A binder for this restriction endonuclease has to cover a broad surface of mixed chemistry, where aliphatic and aromatic side chains from helices and strands lie among charged groups and exposed loop backbone. The problem is to bury the nonpolar parts without leaving polar groups short of partners.

The target sequence is: MDQAMKYSLTEDDLYQHIFDSKIFSNWHYYAYHFNYRLRGSDHPFAQSIVNACIDCDKKLPDFAKEFIDAIASISGREKYEPHYEQLLQRISELHVIHKLLTYEWPFEAVFQWEPTTQKSKKNPELNIKGGSKTFGIEVKAPSLLSHIKIRQSNPTQLSARNFTNDEIEQLPDTEKGITYPRDNPLKDFLISAESKFRPFKEENPEFSGVLVVVWDDFIYEPISALLHEKSGLFTQNSFDPDKNTFPNVDGVVLIRHLHQLMRAAGDKPFVDSCRHPLDYGRDGEYPPKAFMAHRGLV

The starting design, a minibinder of 76 residues, is: MRYKLLDLEQEDGRVKITVKDEDGNIRTVEADEDSPEADLILNNQYADGKISEETAELIISVLNALSGQDYKLPKS

Predicted complex (target, then binder):
């Protein structure tokens, strides 16, 4: 067969690669899901990963096997709980990449996964090129498990950071505990995205940088963190030239989805209108709600 | 119209959104969490900044790709 047939990755080829990977030679959180195929069935979460990888491979040669090897490397001799959230972050990246690669762009889009520059090995997740424009996409997801445990332990949940100490002391049940908005995840994500986009903007003035954040069901936490007039990271106060700014982050897109990915991985029922949060090829799929913030127009 | 977010509350599948419009008028909107009305207000937030209309349309394309929405750049 000629070279063109090498890009026709089959489901069976990808499953064979998975079986030969560290997912099965090491302790891996996803061995449970992929093992269904060896027993004559398919786990929905595993199948959704396989389908998304095959779809992405059509536009990005070798993507599927390289992505599988990347998640397989999140493994060890024994169970290691931080690997669980590291894997969810990789699946969040896969979800975003898959949707961007399968979207019907109004221009001829060319994709680069994990691009590099001469000046830096730090890179965005994906570049999308159309004409002279390059559009850098960085993908981030917060740690969720530890925050859920904190929420469950505390009677009071704050959605914003702009409360004074006096206002906090007036809240009922403060003796029993308060769950604050997650400290710094949005700020840390903005700092990381800025540093990754800067070398690309330096090489190409037509570069635009977009941070995509795969957030959980409490989407109003990051909306407030970005946009609240007094405390928002992406407001007039954040763009003061004498303070921290993110000049190479042109926009942030929030996607309310991480809780569905966790439920899918954990064999838990989906919530909201979500039917198939990882079935990237099904007609009638109800994608997660998304929100955006961007700098003002000229 | 563009808005600045002043307050955002959520309870029992409903949201209460308080915004300031470009004229300085304060509005409070109560809507179902999943409603197009809530989404429109939250997506019309702005930061004082400098991006081209072309860049904004690309960000909107990312939003539409991830959400299945057909959001359009609002006229100011």

All structures and binding outcomes here are predictions, with no experimental measurement behind them.

In the starting model, the binder's first strand runs past target residues Tyr220 to Glu229, and its first helix meets Ile223 and Phe291. A loop follows the target's C-terminal residues, and the second helix lies across Tyr103, Phe135 and Met292. Throughout, residues numbered up to 76 are the binder's, and higher numbers are the target's. Each design is made from the best one so far, called the parent sequence.

The first design has phenylalanine in place of Leu42, aspartate in place of Asn43 and glutamine in place of Glu54. It seems, in the prediction, to bind about as strongly as the parent sequence. In the first helix, Phe42 keeps the target's Ile223 and Phe291 and trades Tyr220 for Leu227. Asp43 loses its packing on Phe291 and the hydrogen bond to the Met292 backbone, while Gln54 still rests against Lys133. Gains and losses may cancel, and the replacements are not kept.

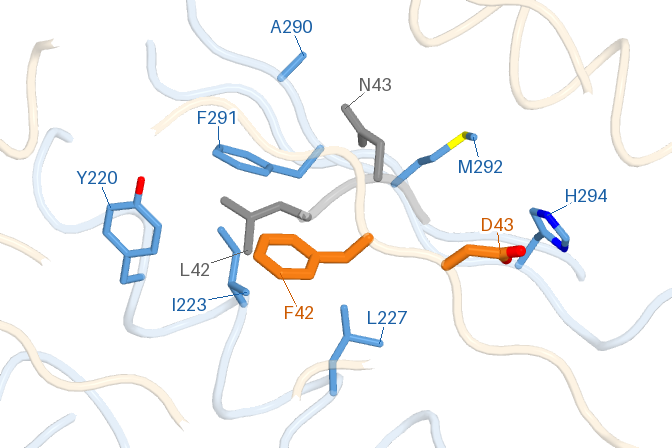
Phenylalanine in place of Leu42 and aspartate in place of Asn43 near target Ile223, Phe291 and Met292, with old side chains gray, new ones orange and target residues blue. These views use one predicted model apiece and draw its polar contacts as dashes; the discussion ignores those that don't recur across predictions.

Next come glutamate in place of Gln10, valine in place of Ile60 and glutamate in place of Ser61. The modelled complex is likely tighter than with the parent sequence. On the second helix, Ser61 touches only the target's Trp105, whereas the longer Glu61 packs against Tyr103, Trp105 and Pro106 and hydrogen bonds to Tyr103. Glu10 and Val60 keep their respective partners, Tyr220 and Met292. The reach of Glu61 plausibly outweighs salt bridges lost elsewhere, to Glu229 and Arg256, though its effect is not isolated. All three replacements are carried forward.

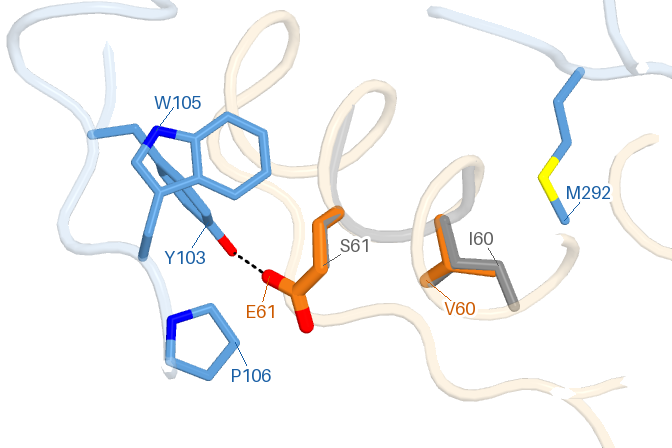
Glutamate in place of Ser61 and valine in place of Ile60, with target Tyr103, Trp105, Pro106 and Met292.

Glutamine in place of Ser35, asparagine in place of Ala47 and phenylalanine in place of Ser67 together appear to compromise predicted binding severely. In the parent, the loop residue Ala47 touches the target's Phe234 and makes backbone hydrogen bonds with His294 and Gly296. Asn47 exchanges all this for contact with Phe239. Phe67 gains Ile255, Lys289 and Ala290, and Gln35 finds no steady partner. The binder also shifts, and Glu33 loses Tyr220 and Lys289, suggesting that the larger side chains fit only at the expense of the overall seating. The parent stays.

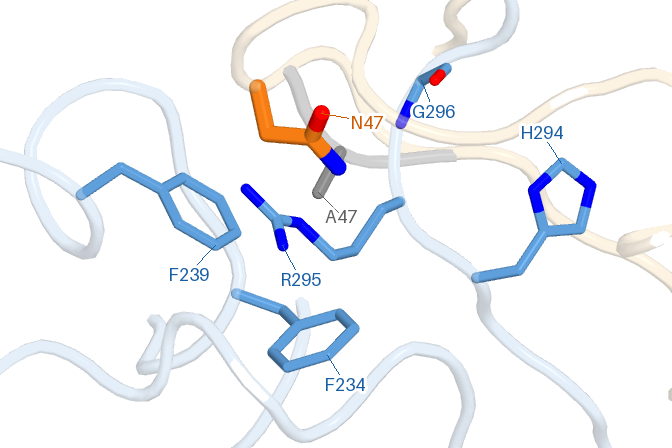
Asparagine in place of Ala47, with target Phe234, Phe239, His294 and Gly296.

A design with tryptophan in place of Ser35 and arginine in place of Leu66 is predicted to bind far less strongly than the parent sequence. Ser35 only grazes the target, but Leu66, on the second helix, sits among the target's Val96, Lys99 and Val212. A positive charge would probably be unwelcome between valines and beside a lysine. The variant cannot be placed reliably, however, so its contacts are unknown and the tryptophan may share the blame. Neither is kept.

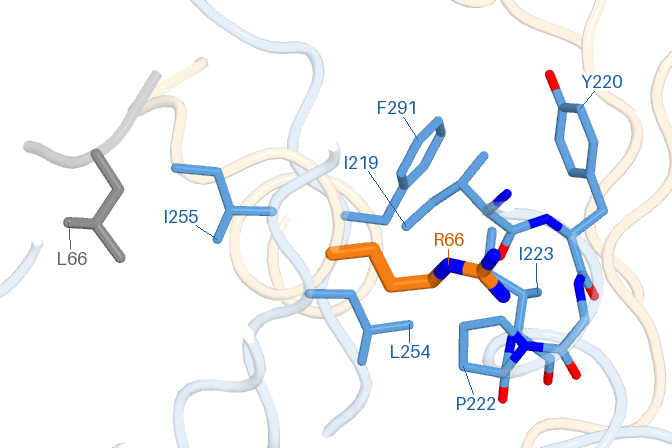
Arginine in place of Leu66, overlaid on the parent's pose, with target Tyr220, Ile223, Ile255 and Phe291.

With leucine in place of Asp7, glutamine in place of Ala65 and tyrosine in place of Leu66, the computed complex is likely much looser than with the parent sequence. Asp7 has little contact to lose, while Ala65 lies against the target's Tyr103, next to the site Leu66 fills. Two larger, more polar side chains may crowd this end of the helix, although no dependable binding arrangement emerges to confirm it. The design is set aside.

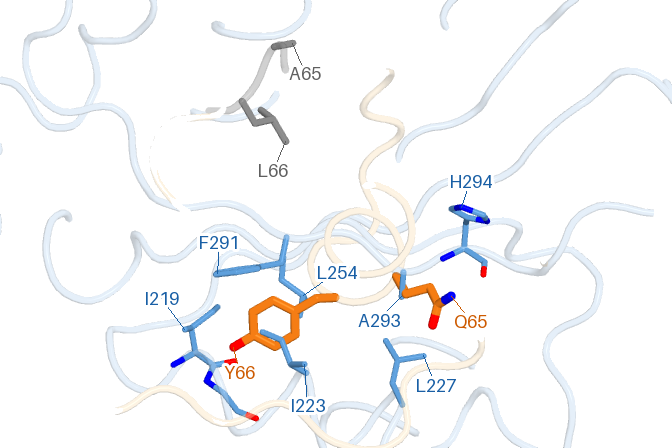
Tyrosine in place of Leu66 and glutamine in place of Ala65, overlaid on the parent's pose, with target Tyr220, Ile223, Leu227 and Phe291.

Leucine in place of Gln45 and alanine in place of Gln69 appear to boost predicted binding greatly. Loop position 45 touches the target's Leu227 before and after, but now offers it a hydrocarbon instead of an amide, which should be easier to bury. Gln69 only brushes Ala290, and Ala69 has no lasting contact. Elsewhere, Arg2 gains a hydrogen bond to the target's His294 backbone, Ile59 reaches His294 and Leu8 regains Ile223, while Ala47 loses its bond to Gly296. The better match to Leu227 is a reasonable explanation, but the credit belongs to the pair, and both join the parent sequence.

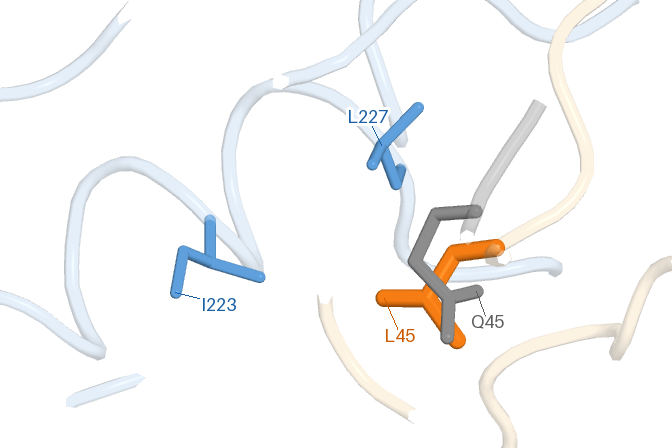
Leucine in place of Gln45, with target Ile223 and Leu227.

The next design carries alanine in place of Glu33, methionine in place of Ala47 and valine in place of Ala65. It seems from the model to bind much less strongly than the parent sequence. Ala33 keeps its backbone hydrogen bonds but gives up packing on the target's Tyr220 and a salt bridge to Arg256 present in this parent. Met47 spreads from Phe234 to neighbors including Leu227 and His294, and Val65 adds Lys99, Leu100 and Trp105. Meanwhile, the binder's Arg2, Glu61 and Asn64 lose contacts, so the added bulk may disturb more than it fills. The parent is retained.

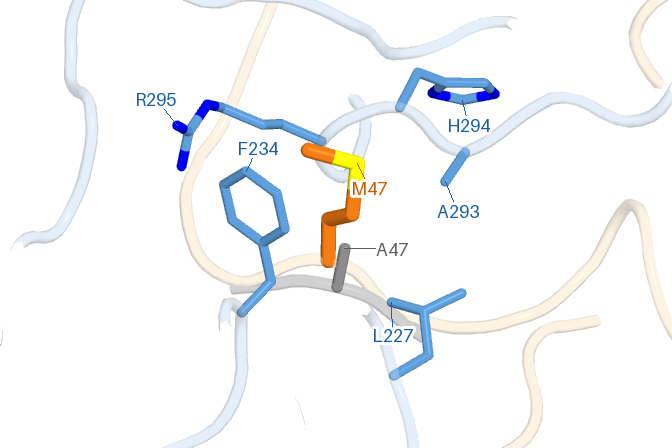
Methionine in place of Ala47, with target Leu227, Phe234, Ala293, His294 and Arg295.

When the binder bears serine in place of Asp7 and phenylalanine in place of Tyr71, the predicted complex is likely looser than with the parent sequence. Strand position 7 hardly meets the target's His228 in either form. Tyr71, in the binder's tail, lies against Met292, whereas Phe71 holds no steady contact. The hydroxyl may help to orient the ring, though an effect of the lost aspartate charge cannot be excluded. Both replacements are dropped.

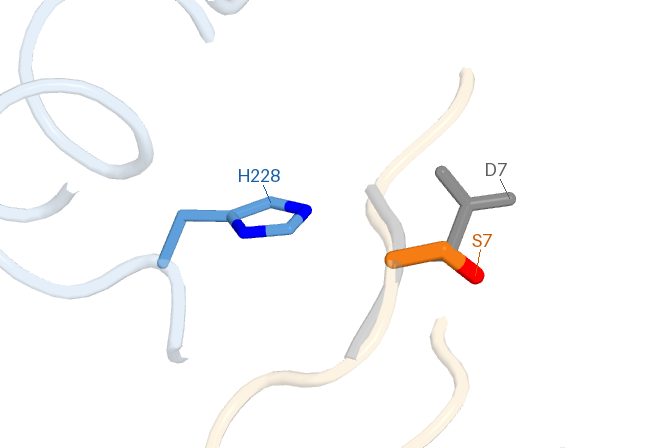
Serine in place of Asp7, with target His228.

In the calculations, isoleucine in place of Leu6, glutamate in place of Leu58 and asparagine in place of Leu66 appear to compromise binding heavily. The parent's Leu58 lies against the target's Phe107 and Phe135, and its Leu66 against Val96, Lys99, Val212 and Ile255. Polar groups at both positions would be costly to strip of water and probably spoil the helix's nonpolar face. With no trustworthy pose for the variant, the effect on the contacts of position 6 with His228 and Glu229 is unknown. The parent stands.

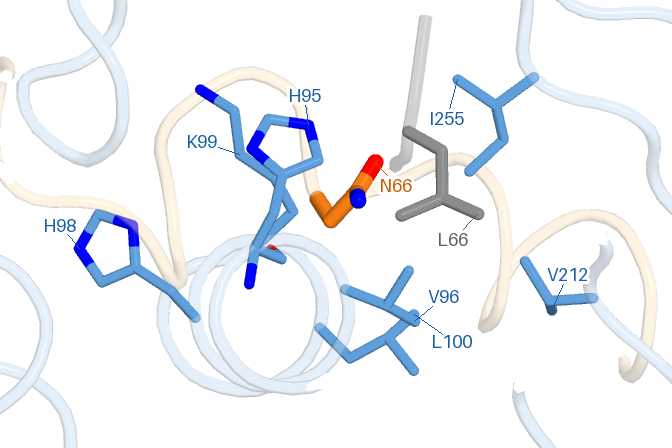
Asparagine in place of Leu66, overlaid on the parent's pose, with target Val96, Lys99, Val212 and Ile255.

The design with phenylalanine in place of Leu42 and serine in place of Ile59 is expected to bind far less strongly than the parent sequence. Phe42 keeps the same partners as leucine. Ile59, on the second helix, spans the target's Asp250, Met292 and His294, but Ser59 reaches only Met292. Since Phe42 also appears in the earlier neutral design, the small polar serine is the likelier cause, perhaps by leaving a gap. Neither is adopted.

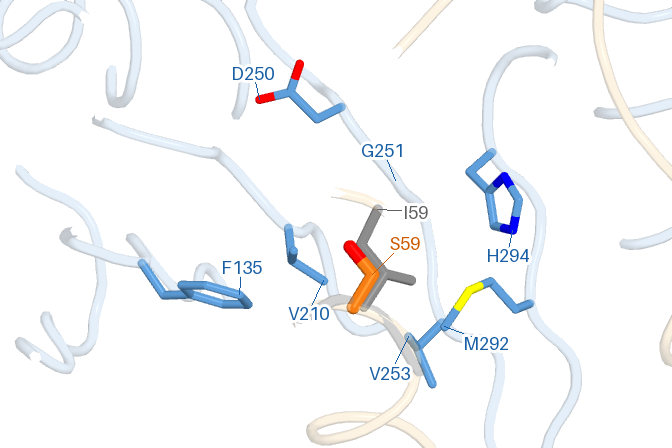
Serine in place of Ile59, with target Phe135, Asp250, Val253, Met292 and His294.

Glutamine in place of Leu45 and isoleucine in place of Val60, both reversions, come with valine in place of Leu58. The modelled complex is likely far looser than with the parent sequence. The shorter Val58 holds the target's Phe135 but loses Phe107, Gln45 returns an amide to Leu227, and Ile60 stays on Met292. Poorer nonpolar packing at positions 45 and 58 could each contribute. The parent is unchanged.

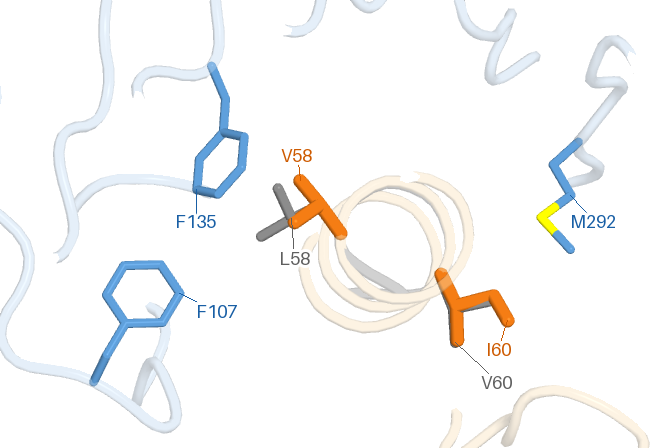
Valine in place of Leu58 and isoleucine in place of Val60, with target Phe107, Phe135 and Met292.

Arginine in place of Val15 and tyrosine in place of Asp34 appear to weaken computed binding sharply. On the second strand, Arg15 keeps contact with the target's Tyr220 and adds a hydrogen bond to it. Tyr34 swaps the loop's salt bridge with Lys289 for packing against Tyr286. Both replacements make the binder more positive, which may suit a region bearing Arg256 and Lys289 poorly. They are not carried forward.

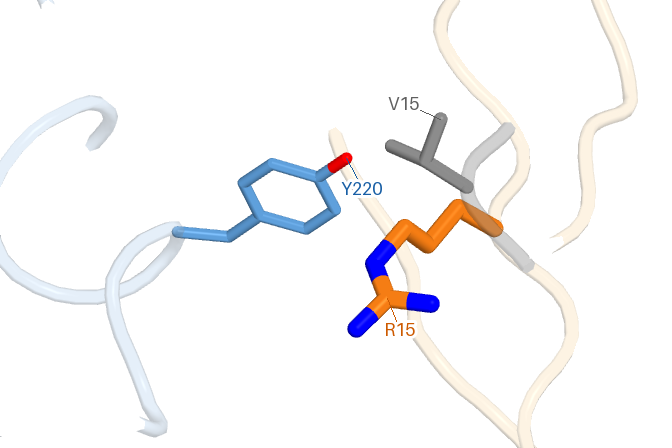
Arginine in place of Val15, with target Tyr220.

Another design combines tyrosine in place of Asp34, glutamine in place of Asn43 and tyrosine in place of Ala65. It seems, as modelled, to bind much less strongly than the parent sequence. The replacements remove a charged partner of the target's Lys289, lengthen the amide that bonds to the Met292 backbone, and put a large ring where a methyl group meets Tyr103. Any of these could matter, and the variant's placement is too uncertain to tell them apart. None is kept.

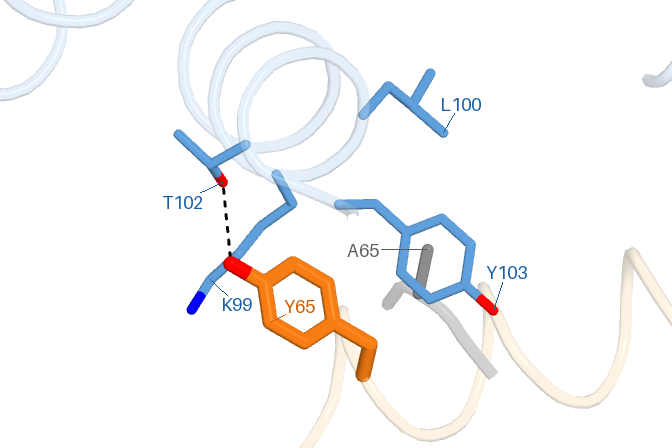
Tyrosine in place of Ala65, with target Lys99, Leu100, Thr102 and Tyr103.

With methionine in place of Lys4 and phenylalanine in place of Gly49, the predicted complex is likely much looser than with the parent sequence. Met4 still touches the target's Glu229, but without a complementary charge. Phe49 gains Phe234, Thr245 and Arg295, yet positions 49 and 51 both lose backbone hydrogen bonds to Gly296, and Lys50 leaves Val298. Glycine probably permits a loop shape that phenylalanine cannot easily adopt. The parent is retained.

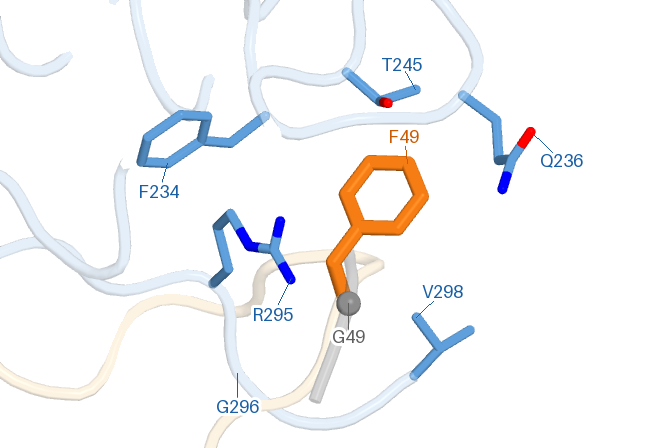
Phenylalanine in place of Gly49, with target Phe234, Thr245, Arg295, Gly296 and Val298.

The best design overall carries Glu10, Leu45, Val60, Glu61 and Ala69. Its interface is confidently modelled, and it is predicted to bind far better than the start.

Its sequence is: MRYKLLDLEEEDGRVKITVKDEDGNIRTVEADEDSPEADLILNNLYADGKISEETAELIVEVLNALSGADYKLPKS

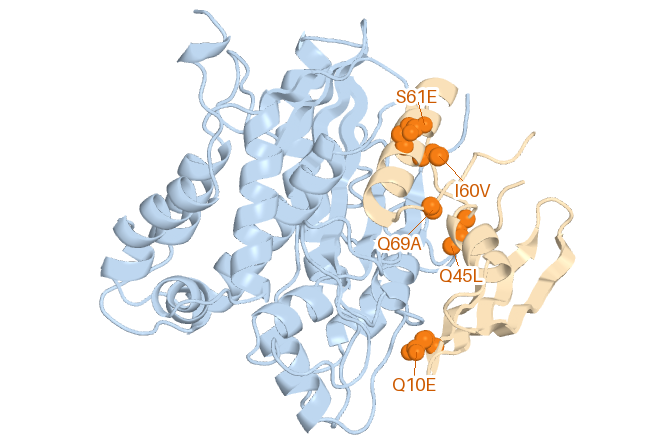
The whole final complex, with the target pale blue, the binder pale orange and the side chains that differ from the start as orange spheres.

Because every design changes several residues, preferences at single positions remain inferences. The predictions favor a second helix with a nonpolar face: Leu58 against the target's Phe107 and Phe135, Ile59 against Met292 and His294, and Leu66 among Val96, Val212 and Ile255. Beside these, they favor a small residue at 65 and a long hydrogen-bonding one at 61, both facing Tyr103. Elsewhere they favor leucine at 45 for Leu227, tyrosine at 71 for Met292, acidic residues at 33 and 34 for Arg256 and Lys289, and alanine at 47 and glycine at 49, where the binder's loop pairs with the target's backbone. They disfavor polar or shortened side chains on the helix's nonpolar face, loss of the acidic pair, and added bulk at 47, 49 or 65, even when a larger side chain touches more of the target.